# Designing a minibinder for a Coprococcus DUF551 protein

A threonine in a loop of the target, a DUF551 domain-containing protein from Coprococcus, sits among aromatic side chains of the starting design, an 88-residue minibinder. The binder's second and third helices meet this loop and the surface around it.

Target sequence: MSNGWIPTTERLPDQREFIESYVQSAYAAEFLVTIEGADKATTLYYSQTGVWFDEQREPYKVVAWMPLPERYKG

Starting design: SLSLAEKYAIELDEIAKKFGVPKEIADHLQKFVNSVEGAEKKGIKISKEDVKESFRILASYMKSSGVKYNYSVDDLLKELEEAVDLVN

Co-folded model of the target and the binder:
């Protein structure tokens, strides 16, 4: 069963995925990621030039990604 | 007449050749051109500031990469930002 993760070696976000996940304040898309060597998943921004980065603009090596789930609708 | 993506492709190729950027950086610039093309096909505008911010992030990536460049990354960034103004 797929767990929804997409290895970066298989593919990177396309323009549709970018637009659907776009965060105006960051000028970038936001995805759930697995950073190389990290124990836990986190979120990072993904730029129009294909760079993964955090709120301090530090870049990271990402080994897998997926869209964030929809917000809770309660 | 040339599309926005085609104009960026020309300008960024000239800049990449001028500085002799490594393949990895050229690939990031190509990713950007592809993103512009995709946005155009969907009728989505990418503002000049969004583009300049993306180039600033690329420059930050280059500075943190450990790669030694024969040029100032800030000089490259300045030319990339000037290309945004030229194309738009």
């Amino acid at each position: 069963m797929s767990n929804g993760w997409i290895p970066t070696t298989e593919r990177l976000p396309d323009q549709r995925e970018f637009i659907e996940s776009y965060v105006q304040s960051a000028y970038a898309a936001e995805f759930l990621v697995t950073i190389e060597g990290a124990d836990k998943a986190t979120t990072l921004y993904y730029s129009q030039t294909g760079v993964w980065f955090d709120e301090q603009r530090e870049p990271y090596k990402v080994v897998a990604w997926m869209p964030l789930p929809e917000r809770y609708k309660g | 007449s040339l599309s926005l993506a085609e104009k960026y492709a020309i300008e960024l190729d000239e800049i990449a050749k001028k500085f002799g950027v490594p393949k990895e950086i050229a690939d990031h610039l190509q990713k950007f051109v592809n993103s512009v093309e995709g946005a155009e096909k969907k009728g989505i505008k990418i503002s000049k500031e969004d583009v300049k911010e993306s180039f600033r992030i690329l420059a930050s990536y280059m500075k943190s990469s450990g790669v030694k460049y024969n040029y100032s990354v800030d000089d490259l960034l300045k030319e990339l930002e000037e290309a945004v103004d030229l194309v738009n």

All structures and binding effects described here are computed, not measured. Each design makes one substitution in the running best and is compared with it.

## Design 1: I to Q at position 57

What does glutamine do here in the binder's helix 3?

Prediction: The design ranks far lower. Binder I57 lies against target V51, F53 and R57, whereas the glutamine variant cannot be placed reliably. A polar amide probably suits this largely hydrophobic patch poorly. I57 stays.

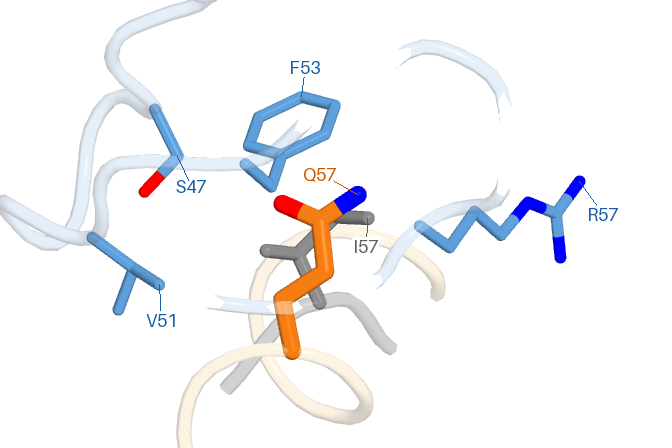
I to Q at position 57, with the old side chain gray, the new one orange, and target S47, V51, F53 and R57 blue. Dashes in these pictures mark polar contacts in a single prediction; only those that persist from model to model count as bonds in the text.

## Design 2: K to E at position 42

How does reversing this charge in helix 2 affect the design?

Prediction: Predicted affinity increases greatly. Binder K42 rests against target R16, pairing positive charges, while E42 forms a salt bridge with it. Exchanging repulsion for attraction is the likely reason. Binder A39 and I44 also gain contact with target Q15, and binder I46 with target Q48. This becomes the running best.

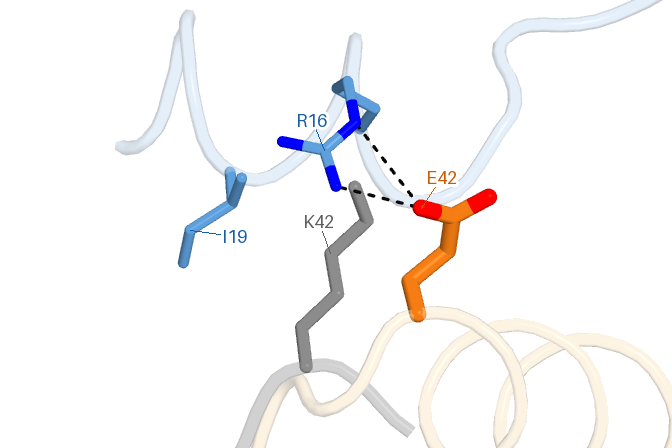
K to E at position 42, with target R16 and I19.

## Design 3: H to R at position 28

What happens with arginine earlier in helix 2?

Prediction: It ranks far lower. Both side chains hydrogen-bond to the backbone of target T49. Arginine adds a bond to target G50 and shifts its packing from V51 to T49. However, binder S35 loses its hydrogen bonding to target Q48, and binder F32 leaves T49, suggesting that the longer side chain unsettles its neighbors. H28 stays.

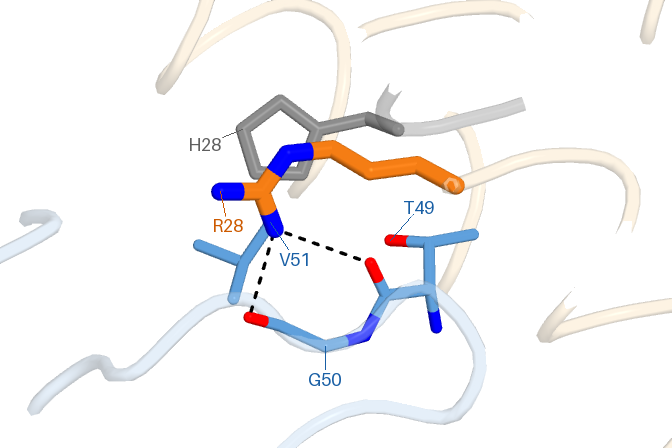
H to R at position 28, with target T49, G50 and V51.

## Design 4: A to T at position 39

How does a branched, polar residue fare here in helix 2?

Prediction: Modelled affinity decreases sharply. Binder A39 fits against target Q15, but threonine only grazes target I19, and the salt bridge to target R16 disappears. The extra bulk may disturb a close fit. A39 is kept.

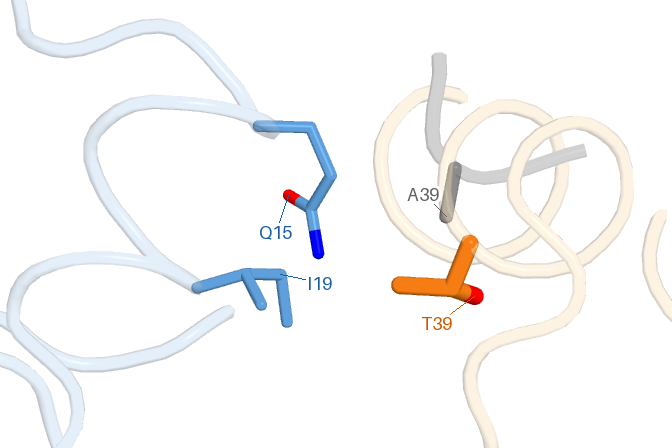
A to T at position 39, with target Q15 and I19.

## Design 5: F to R at position 32

What if this helix 2 ring becomes a charged chain?

Prediction: The design ranks much lower. Either residue contacts target Q48 and T49, but with arginine the salt bridge to target R16 is lost, as is binder S54's hydrogen bond to the Q48 backbone. The flat, nonpolar ring may seat the helices better. F32 stays.

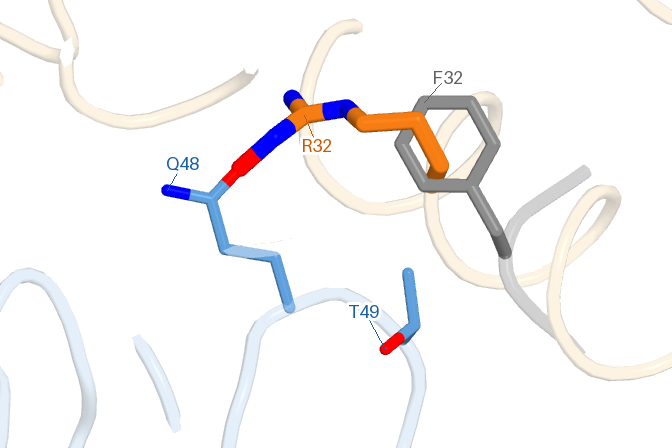
F to R at position 32, with target Q48 and T49.

## Design 6: F to W at position 55

What does a larger aromatic residue do in helix 3?

Prediction: A large decrease in predicted affinity follows. Tryptophan touches target T49 as phenylalanine does, yet binder E42 loses its salt bridge. The double ring perhaps shifts the binder on the target. F55 remains.

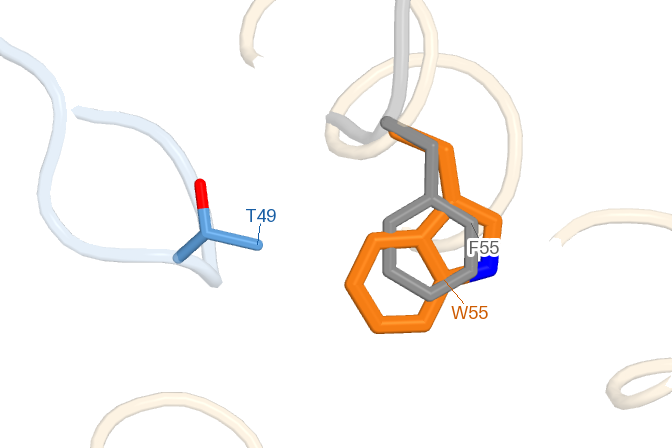
F to W at position 55, with target T49.

## Design 7: E to Y at position 49

How does tyrosine compare with glutamate early in helix 3?

Prediction: It ranks far lower. Both lie against target Y27. Binder K31 gains contact with target T49 while binder I44 loses target Q15, changes that do not clearly explain the drop. E49 stays.

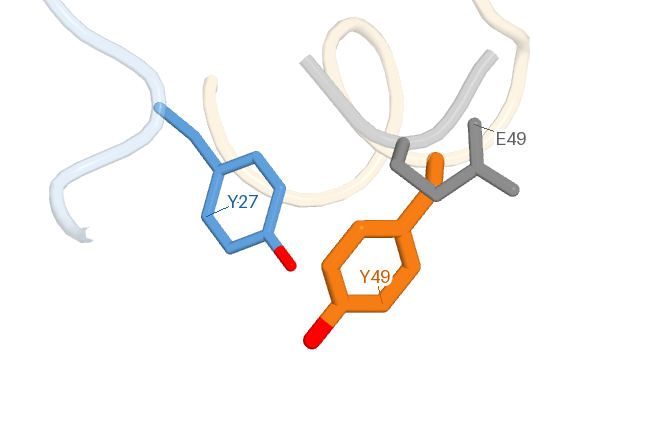
E to Y at position 49, with target Y27.

## Design 8: I to K at position 57

What does lysine do at this helix 3 position?

Prediction: Expected affinity decreases steeply. Isoleucine's fit against target V51, F53 and R57 gives way to an uncertain binding arrangement. As with glutamine, a polar group seems unsuited to the patch, and lysine's charge may also repel R57. Binder I57 is retained.

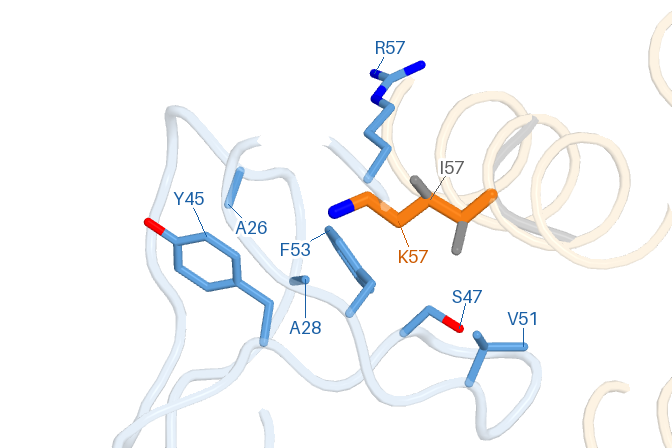
I to K at position 57, laid onto the earlier design's pose, with target residues including V51, F53 and R57.

## Design 9: S to D at position 35

What follows when this helix 2 hydroxyl becomes a carboxylate?

Prediction: The design ranks far lower. Binder S35 hydrogen-bonds to target Q15 and to the side chain and backbone of Q48, while aspartate hardly reaches either residue. Serine both donates and accepts hydrogen bonds; charged aspartate only accepts, which may explain the loss. S35 stays.

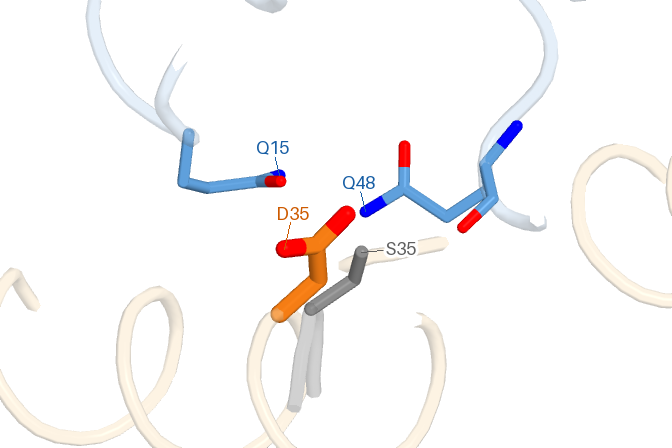
S to D at position 35, with target Q15 and Q48.

## Design 10: S to I at position 60

How does a branched hydrophobic residue fare later in helix 3?

Prediction: It ranks higher. Binder S60 hydrogen-bonds to the backbone of target R57, whereas isoleucine packs against that residue, plausibly using the nonpolar stretch of the arginine side chain. The backbone of binder S54 also gains a hydrogen bond to target T49. I60 joins E42 in the running best.

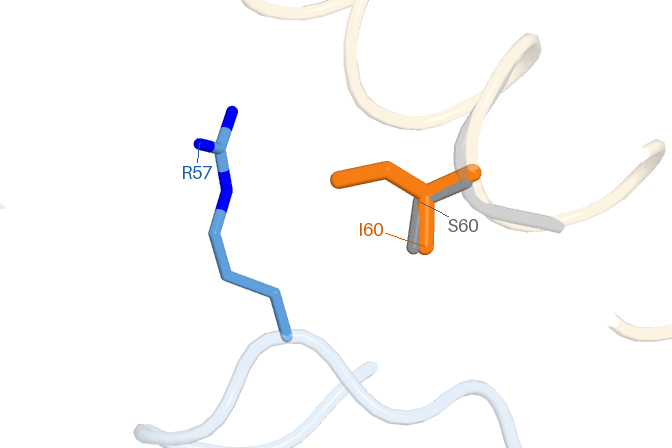
S to I at position 60, with target R57.

## Design 11: G to A at position 38

What does an added methyl group do in helix 2?

Prediction: Computed affinity decreases. Alanine presses against target Q15, which glycine only brushes. Meanwhile binder A39 loses Q15, and binder S35 loses its bond to the target Q48 backbone, so the new contact seems to displace more useful ones. G38 stays.

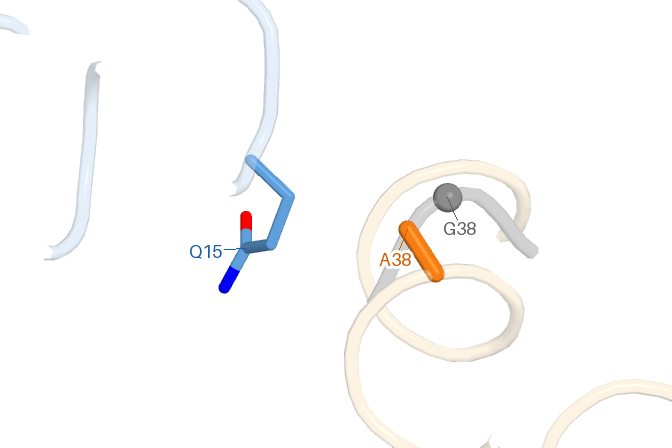
G to A at position 38, with target Q15.

## Design 12: H to S at position 28

What happens with a small polar residue here in helix 2?

Prediction: The design ranks much lower. Serine keeps histidine's hydrogen bond to the target T49 backbone and adds packing there. Yet binder F32 leaves T49, and binder S35 loses the target Q48 backbone. Arginine shares these losses, so histidine's shape may matter beyond its hydrogen bond. H28 remains.

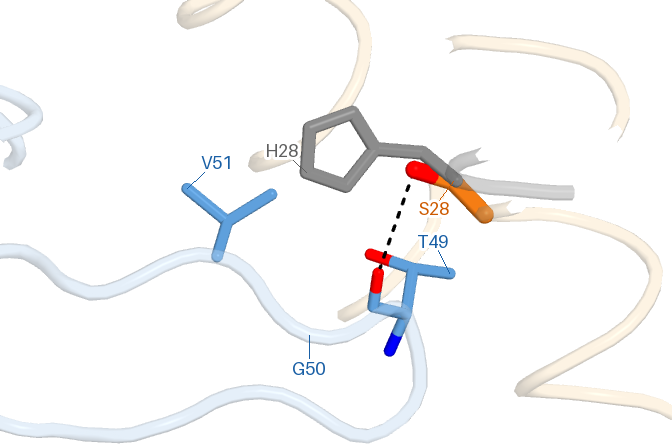
H to S at position 28, with target T49, G50 and V51.

## Design 13: E to K at position 42

What does restoring lysine to helix 2 do with binder I60 present?

Prediction: Predicted affinity decreases greatly. The salt bridge to target R16 is replaced by like charges close together, and lysine rests on target I19. Binder S35 also loses its hydrogen bonds to target Q15 and Q48. This supports the charge explanation for design 2, and E42 stays.

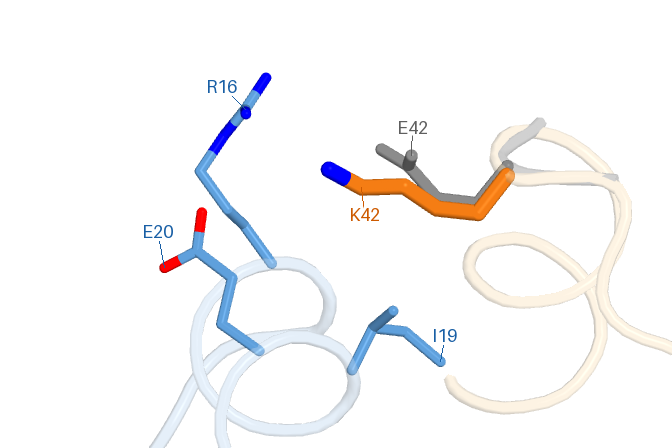
E to K at position 42, the old binder laid onto the new pose, with target R16, I19 and E20.

## Design 14: F to Y at position 55

What does a hydroxyl on this helix 3 ring do?

Prediction: The ranking is essentially unchanged. Both rings lie against target T49, and other contacts hold. The position appears to accept a single ring more readily than tryptophan's fused pair. The running best keeps F55.

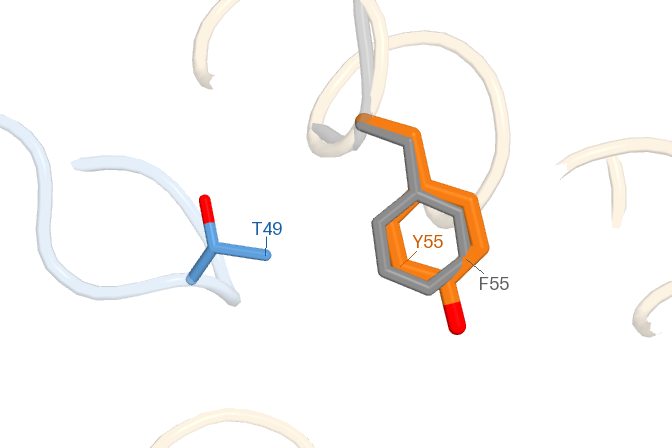
F to Y at position 55, with target T49.

## Design 15: I to T at position 46

How does threonine fare in the loop between helices 2 and 3?

Prediction: It ranks lower. Binder I46 leans on target Q48, which the smaller, more polar threonine scarcely meets. Binder S35 also loses its bond to the Q48 backbone, so isoleucine may help brace this region. I46 stays.

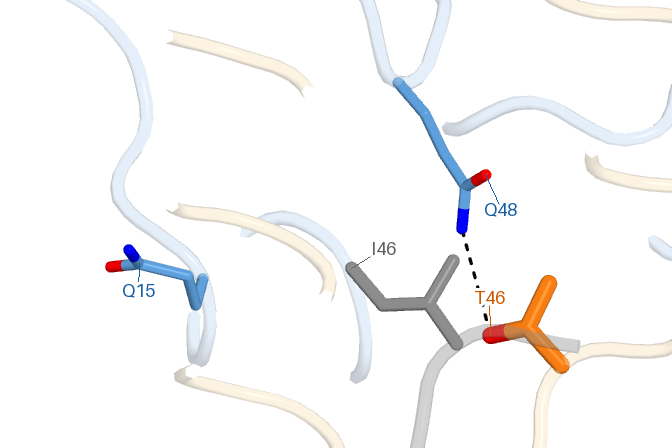
I to T at position 46, with target Q15 and Q48.

## Design 16: I to A at position 60

What happens when this helix 3 side chain is shortened?

Prediction: Modelled affinity decreases sharply. Alanine touches target P59 instead of R57, and hydrogen bonds from binder S35 to target Q15 and from binder S54 to target T49 vanish. A methyl group is probably too short to cover R57 as isoleucine does. I60 is kept.

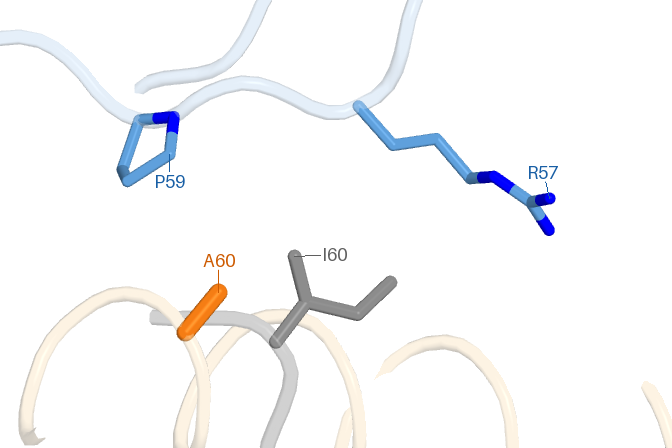
I to A at position 60, with target R57 and P59.

## The final design

Design 10 is the overall best, combining K to E at position 42 with S to I at position 60. It ranks far higher than the start, and its interface is predicted with confidence.

Final sequence: SLSLAEKYAIELDEIAKKFGVPKEIADHLQKFVNSVEGAEKEGIKISKEDVKESFRILAIYMKSSGVKYNYSVDDLLKELEEAVDLVN

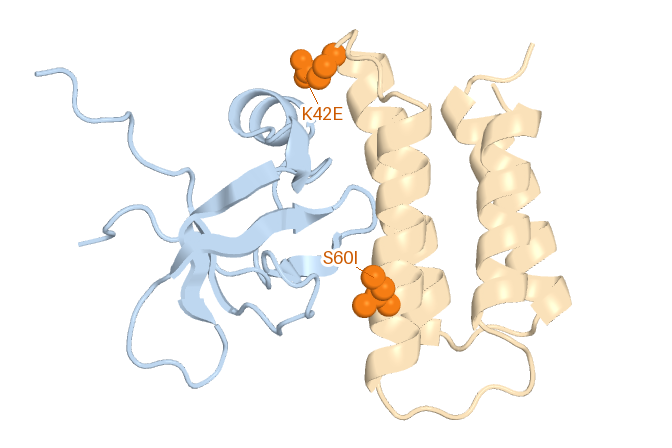
The final complex, with the target pale blue, the binder pale orange, and the side chains that differ from the start as orange spheres.

## What this target wants from a binder

The predictions favor a negative charge at binder position 42, facing target R16. They also favor branched hydrophobic residues in helix 3: I57 against target V51, F53 and R57, and I60 alongside that arginine.

Around target Q48 and T49, they favor histidine at binder position 28, phenylalanine at 32, a hydrogen-bonding serine at 35, isoleucine at 46, and phenylalanine or tyrosine at 55. Near target Q15, the small binder residues G38 and A39 are preferred. Beside target Y27, glutamate outranks tyrosine at binder position 49, for unclear reasons.

The predictions disfavor positive charge at binder positions 32 and 42, polar residues at 46 and 57, aspartate at 35, added bulk at 38 and 39, tryptophan at 55, and alanine at 60. Keeping a local contact is not enough: several lower-ranking designs do so while losing the salt bridge or binder S35's hydrogen bonds elsewhere.